Student: What is the target, and where does the binder sit?

Tutor: It is ribosome-binding factor A from Bacteroidota, a protein that helps the small ribosomal subunit mature. The site spans exposed strands, nearby loops and flanking helices, and the binder lays two helices across it. Structures and effects on binding are all computed here, not measured.

Student: Here is the target sequence: MSIAVTCSPMTGSTRQQRVAKLIQKEMSDIFQRDRRGLLDNAFLSIAEVRVSPDLSVAKLYISMMLVKDKQALLAKINDHKKEFRKLLGDKVGKQLRIVPEIVFYVDEVEENAQKLDDIINNLNIPPTE

And here is the starting minibinder, 81 residues long: MSEEDREFLEELKEKYFSYIIMAEETARVFMDIIASKLEKTKDPKERERLLREAREVYRKYKEIKYRLEKKYRKIKRALAQ

Co-folded model of the target and the binder:
């Protein structure tokens, strides 16, 4: 059994959250077992999945570490999104009545890092005592 | 800090913890694949190539883990005030 990556709590209904966790788990396994080399041994992970309220679309946010051109790799992954959706459907088709359309995005790791720094700088600002 | 900032940092802490776990699992999967290939070949040149690949996977994993753990600790300190 692969170690499931723990998804952060998401806003949305319990059903949306359950579907998001399922998709994150199964797509993470698909990504890690990509023997075709689409991902070129890059350390990629599915950091977050957001599912639409009607469960028709899943947005998958990919963490890309040590990747020089993240947009080029993202475009390559999205060029193959139908193949990834088919693989996902093979894994979850008995659990989901309709397999959502999937779209990949780059996770906001660098933007989150900047906001973290801003918050920390505010904490370190000398008090006006 | 504001309650909004605290909630953001709590969510971000979970994200970075997840990133660390994902990096570890990715490295394990790559190493399992390399080990499987090593079991299938006796050619010394191919075996050396596979061992170099394994060392590179481990190097990338250590670098990624170090960067992620640094961020994770930074978040924990901010939450502890």
């Amino acid at each position: 059994m692969s170690i499931a990556v723990t998804c952060s709590p998401m806003t949305g209904s319990t059903r949306q959250q359950r579907v998001a966790k399922l998709i994150q788990k199964e797509m993470s396994d698909i990504f890690q077992r990509d023997r075709r080399g689409l991902l070129d041994n890059a350390f990629l992970s599915i950091a977050e999945v957001r599912v639409s309220p009607d469960l028709s679309v899943a947005k998958l946010y990919i963490s890309m570490m040590l990747v020089k051109d993240k947009q080029a790799l993202l475009a390559k992954i999205n060029d193959h999104k139908k193949e990834f959706r088919k693989l996902l459907g093979d894994k979850v088709g008995k659990q989901l009545r309709i397999v959502p359309e999937i779209v990949f995005y780059v996770d906001e790791v660098e933007e989150n890092a900047q906001k973290l720094d801003d918050i920390i700088n505010n904490l370190n600002i000398p008090p006006t005592e | 800090m504001s309650e909004e900032d605290r909630e953001f940092l709590e969510e971000l802490k979970e994200k970075y913890f997840s990133y660390i776990i994902m990096a570890e699992e990715t490295a394990r999967v790559f190493m399992d694949i390399i080990a499987s290939k090593l079991e299938k070949t006796k050619d010394p040149k191919e075996r050396e190539r596979l061992l170099r690949e394994a060392r590179e996977v481990y190097r990338k994993y250590k670098e990624i883990k170090y960067r992620l753990e640094k961020k994770y600790r930074k978040i924990k300190r901010a939450l502890a005030q």

What does the substitution K71→Y do? In the binder's second helix, K71 only grazes target A113 and L116.

Tutor: Predicted binding is improved, and this variant becomes the current lead. Y71 rests against target A113, L116 and D117 and hydrogen bonds to D117. Its ring probably covers the nonpolar patch better than a flexible lysine, while its hydroxyl suits the acidic edge.

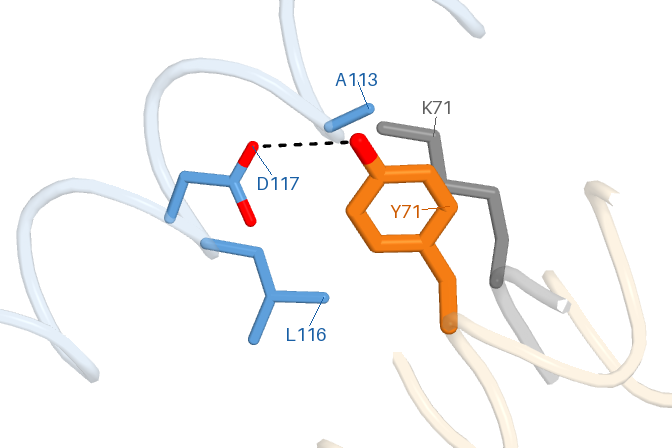
K71→Y beside target A113, L116 and D117, with the old side chain in gray, the new one in orange and target residues in blue. The close-ups each come from a single predicted structure, whose polar contacts are dashed; a bond that most other predictions lack is treated as absent in the text.

Student: How about K15→T + Y61→V + K74→V? Binder K15 brushes target N112, Y61 lies against F43, and K74 touches I120 and forms a salt bridge with D117.

Tutor: Predicted binding is much weaker, with no reliable placement of the binder. Losing an aromatic contact and a charge pair together may be too much, and threonine and valine favor helices poorly, but the causes cannot be separated. The current lead stays.

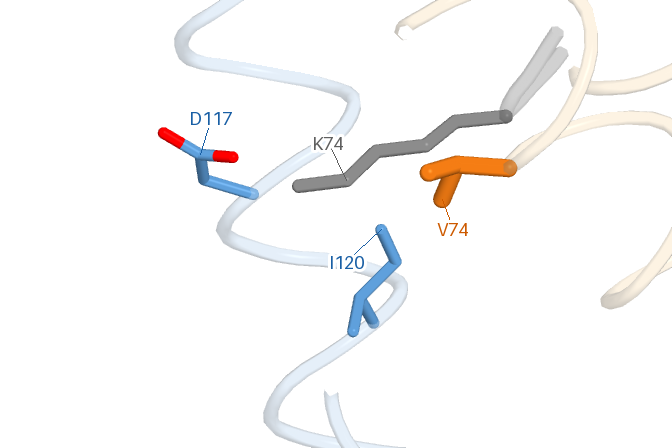
K74→V with target D117 and I120.

Student: And I64→V? In the second helix, I64 nestles among target F43, M65 and L66.

Tutor: It reduces predicted binding and leaves the docking uncertain, so I64 is kept. Valine is just one carbon smaller, which suggests that this hydrophobic cluster needs isoleucine's full reach.

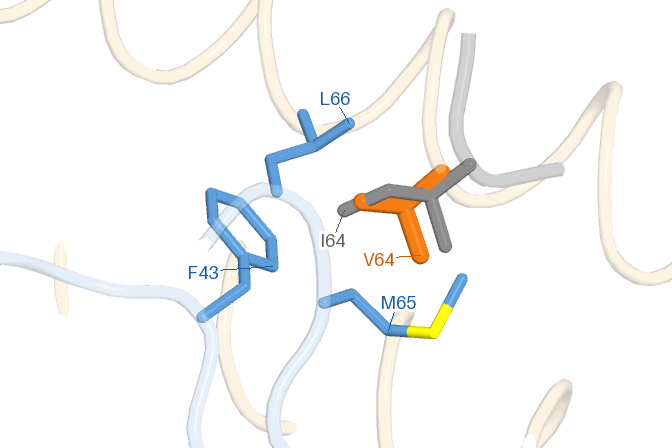
I64→V with target F43, M65 and L66.

Student: What about F8→W + L12→A + Y19→R, in the first helix? F8 touches target K115 and I119, L12 touches N112 and L116, and Y19 meets V109 and hydrogen bonds to D107.

Tutor: Predicted binding is stronger, and all three carry forward. W8 spreads over target N112, K115, L116 and I119, while A12 has no lasting contact. R19 lies along A47 and V109 and forms salt bridges with E48 and D107. The larger ring may use space that alanine frees, and arginine suits the acidic patch, but none can be credited alone.

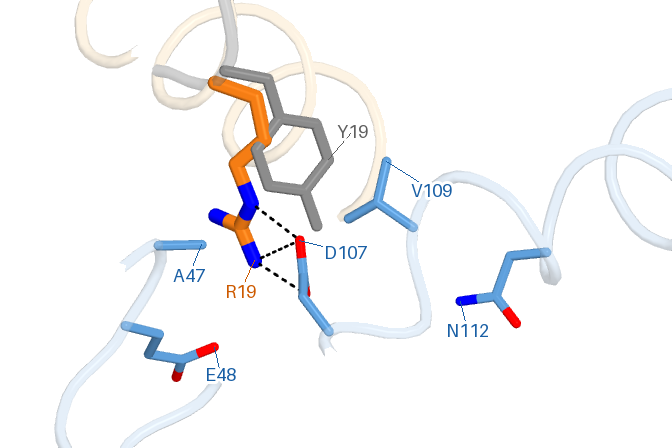
Y19→R with target A47, E48, D107, V109 and N112.

Student: Binder F30 leans on target Q32 and F43. What happens with F30→N?

Tutor: Predicted binding is essentially unchanged, and the current lead keeps F30. N30 gives up the ring contacts and hydrogen bonds to target Q32, apparently an even trade.

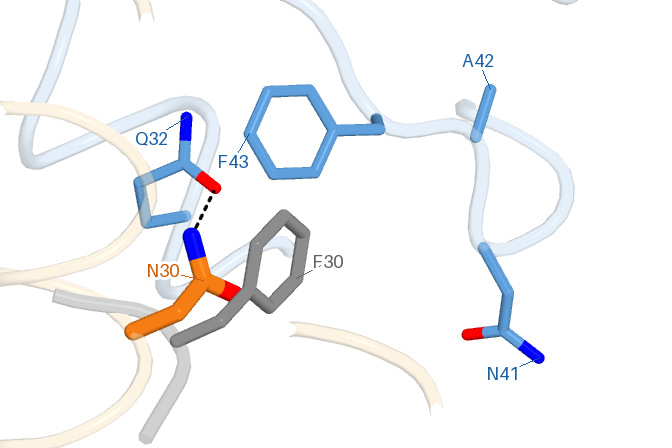
F30→N with target Q32, N41 and F43.

Student: Take W8→F + K60→F + R67→K. W8 covers target N112, K115, L116 and I119, K60 touches F43 and L66, and R67 lies on M65 and hydrogen bonds to its backbone.

Tutor: Predicted binding is sharply reduced, no dependable complex emerges, and the variant is dropped. Earlier designs dock with F8, though they also have L12. A smaller ring beside A12, crowding at 60 or loss of the backbone bond could each contribute.

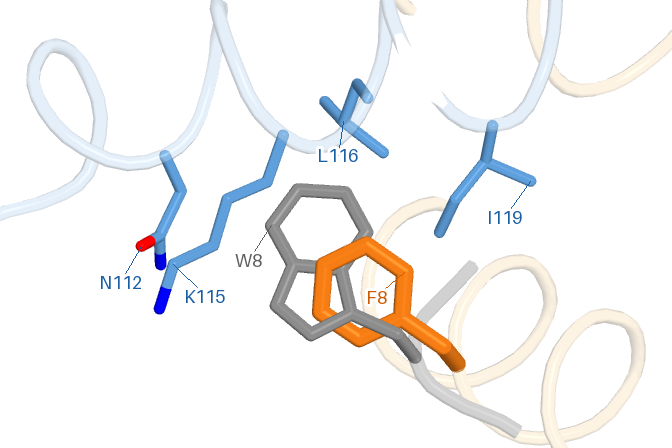
W8→F with target N112, K115, L116 and I119.

Student: What of M22→I + T26→D? Binder M22 touches target A47, and T26 touches F43 and hydrogen bonds to S45.

Tutor: The pair improves predicted binding and joins the current lead. I22 still meets target A47, and D26 keeps its predecessor's contacts while adding Q32. Elsewhere, binder V57 reaches target F43 and K60 hydrogen bonds to the backbone of N41, although F30 leaves F43. The helices may sit better around that loop, through either substitution or both.

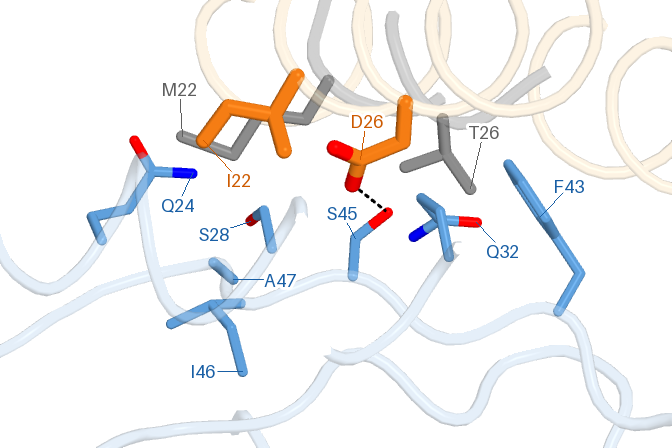
M22→I + T26→D with target Q32, F43, S45 and A47.

Student: Binder K37 has no consistent contact with the target. Does K37→E matter?

Tutor: Predicted binding comes out stronger, so E37 is adopted. It only skims target R35, but replacing a positive charge with a negative one near an arginine plausibly helps even without tight contact.

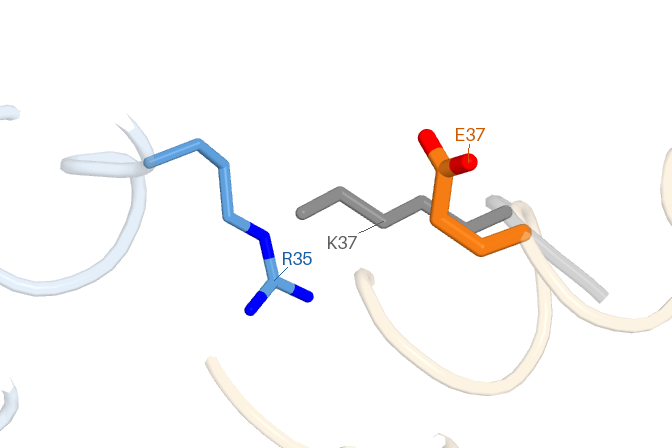
K37→E with target R35.

Student: And Y16→F + F30→R + I33→V? Binder Y16 touches target V109, F30 now just grazes Q32 and R35, and I33 touches Q32 and R33.

Tutor: This variant has far weaker predicted binding and is set aside. F16 keeps target V109, and V33 keeps only R33. R30 meets Q32 and F43 and hydrogen bonds to the backbone of L44, while binder D26 and V57 lose F43. Arginine may displace useful packing or bring positive charge too near target R35, but its effect is not isolated.

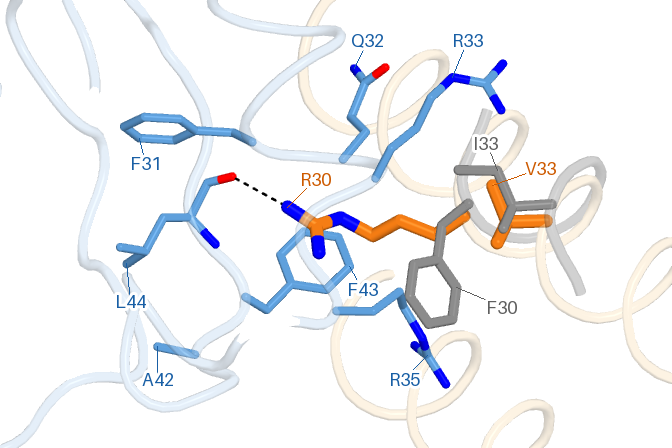
F30→R + I33→V with target Q32, R33, R35, F43 and L44.

Student: Binder A27 makes only light contact with target F43. What does A27→Y do?

Tutor: It leaves predicted binding about the same, so A27 stays. Y27 also just brushes target F43, suggesting that the added bulk finds little to grip.

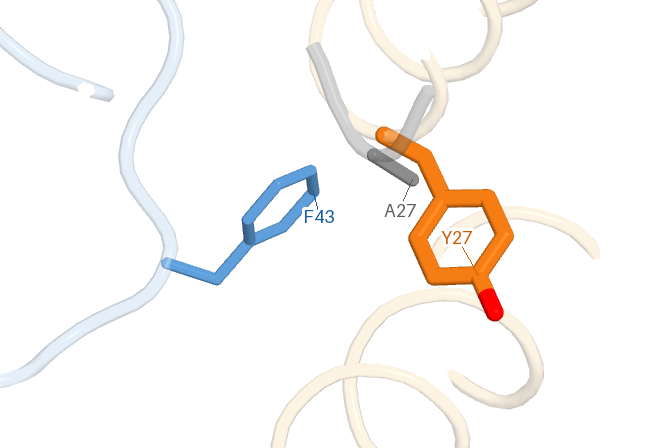
A27→Y with target F43.

Student: Consider R19→L + I33→L + K74→H. R19 touches target A47 and V109 and pairs with E48 and D107, I33 touches Q32 and R33, and K74 pairs with D117.

Tutor: Predicted binding is effectively unchanged, and the current lead stands. L19 retains target A47 and V109, L33 retains R33, and H74 grazes L116 and I120. The salt bridges from 19 and 74 vanish, but binder K15 forms one with target D107. Those charge pairs seem replaceable, at least in this combination.

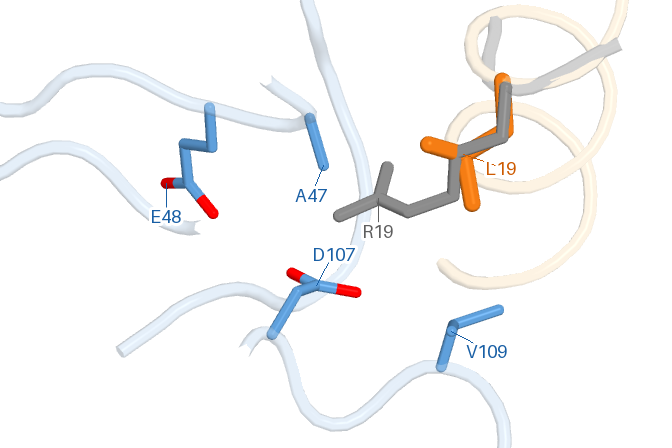
R19→L with target A47, E48, D107 and V109.

Student: What about V29→T, where the binder's valine lies against target Q32?

Tutor: There is no clear change in predicted binding, and V29 remains. Threonine has much the same shape and makes the same contact, so its hydroxyl appears to be tolerated without adding anything.

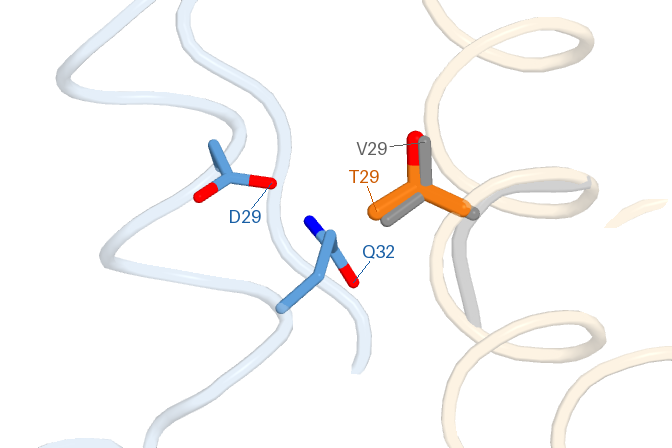
V29→T with target D29 and Q32.

Student: And A23→K? In the first helix, A23 lightly touches target F43 and S45.

Tutor: Predicted binding is greatly reduced, so the current lead keeps alanine. K23 hydrogen bonds to target S63, but the binder shifts: D26 loses target Q32 and F43, and K60 loses F43. A long side chain probably cannot fit here without moving the helix.

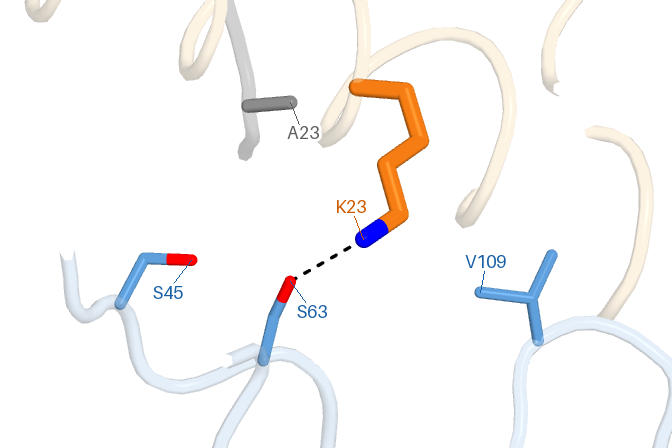
A23→K with target S45, S63 and V109.

Student: Binder L9 rests on target I119. How does L9→E fare?

Tutor: Predicted binding becomes much weaker, with no trustworthy binding mode, and L9 is retained. Glutamate likely puts a charge against a hydrophobic surface that cannot repay its lost hydration.

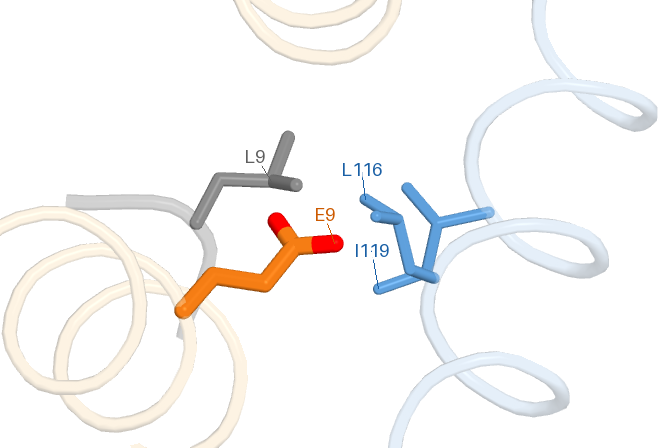
L9→E with target L116 and I119, the variant overlaid on the earlier design's pose.

Student: What about E63→I? The binder's glutamate touches target L66.

Tutor: Predicted binding holds steady, and E63 stays. I63 makes only glancing contact with target L66, so a hydrophobic side chain seems to gain little if it falls short of its partner.

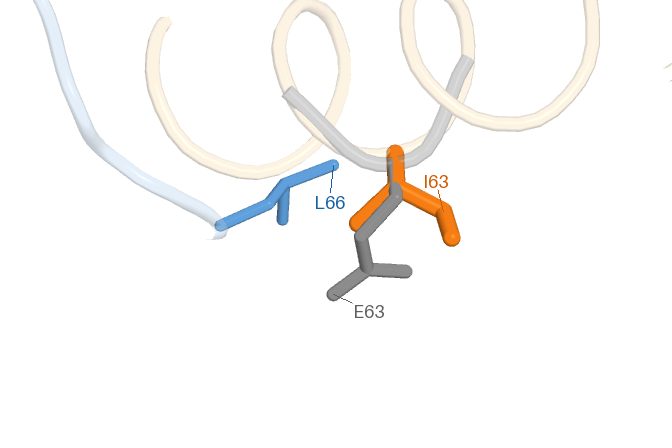
E63→I with target L66.

Student: How about D5→V + E53→D + K60→R? Binder D5 touches target I119, E53 forms a salt bridge with R35, and K60 touches F43 and L66.

Tutor: Together they reduce predicted binding, and none is kept. V5 skims target I119 and L123, and the shorter D53 loses R35. R60 keeps F43 and L66 and hydrogen bonds to the backbone of N41. Binder W8 also loses target N112, and L9 loses I119. The broken salt bridge and looser first helix are both plausible causes.

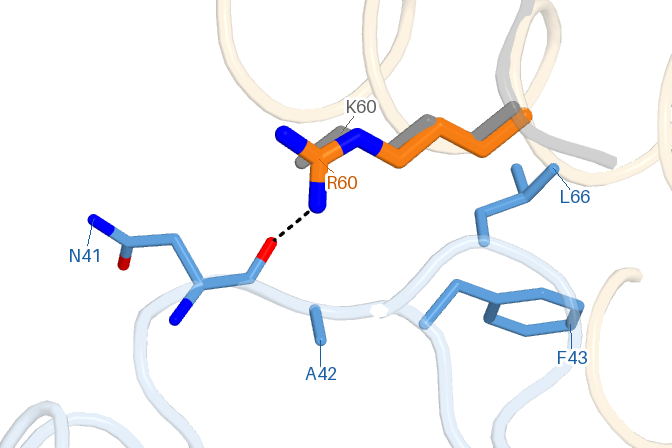
K60→R with target N41, F43 and L66.

Student: And V29→T + I33→V + K76→E? Binder V29 touches target Q32, I33 touches Q32 and R33, and K76 has no regular target partner.

Tutor: Predicted binding is improved, making this the current lead. T29 keeps target Q32, V33 keeps only R33, and E76 still has no partner. Binder E37 now lies more closely against target R35, which may help, but the contacts do not clearly explain the gain. V29→T is neutral alone, and I33→V also appears in a much poorer variant, so no single substitution earns the credit.

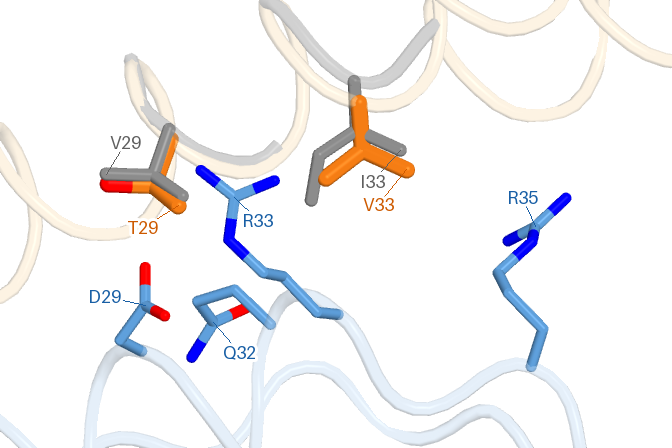
V29→T + I33→V with target D29, Q32, R33 and R35.

Student: Which design is best overall?

Tutor: That one, with a confidently modelled interface and far stronger predicted binding than the start. It carries F8→W + L12→A + Y19→R + M22→I + T26→D + V29→T + I33→V + K37→E + K71→Y + K76→E.

Its sequence is: MSEEDREWLEEAKEKYFSRIIIAEEDARTFMDVIASELEKTKDPKERERLLREAREVYRKYKEIKYRLEKYYRKIERALAQ

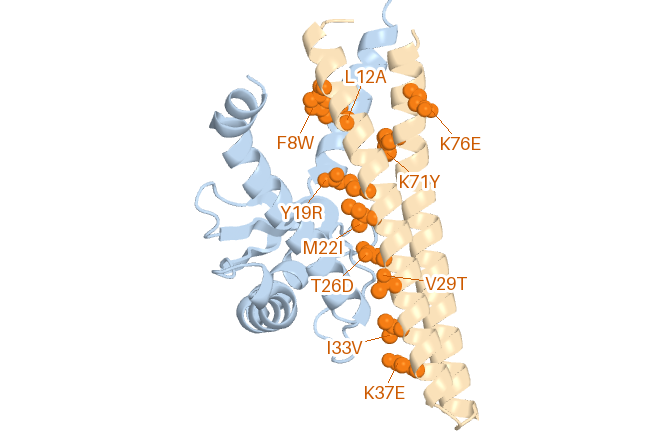
The whole final complex, with the target in pale blue, the binder in pale orange and side chains that differ from the start as orange spheres.

Student: So what does this target want from a binder?

Tutor: The predictions favor covering two hydrophobic regions. On the target helix bearing A113, L116 and I119, they favor leucine at binder position 9 and tyrosine at 71, with W8 and A12 supported as part of a set. Around target F43, M65 and L66, they favor isoleucine at binder 64, surrounded by V57, K60, Y61 and R67, whose separate contributions are unresolved.

Between those regions, they favor a small side chain at binder 23, and I22 with D26 over target A47 and S45. Near target R35, they favor glutamate at binder 37, and probably at 53. Binder R19 and K74 complement the target's acidic residues, but appear replaceable.

The predictions argue against a negative charge at binder 9, a long side chain at 23 and a shorter one at 64. Extra bulk at 27 or hydrophobicity at 63 brings no predicted benefit, and a new hydrogen bond seems a poor bargain when it disturbs the packing on target F43.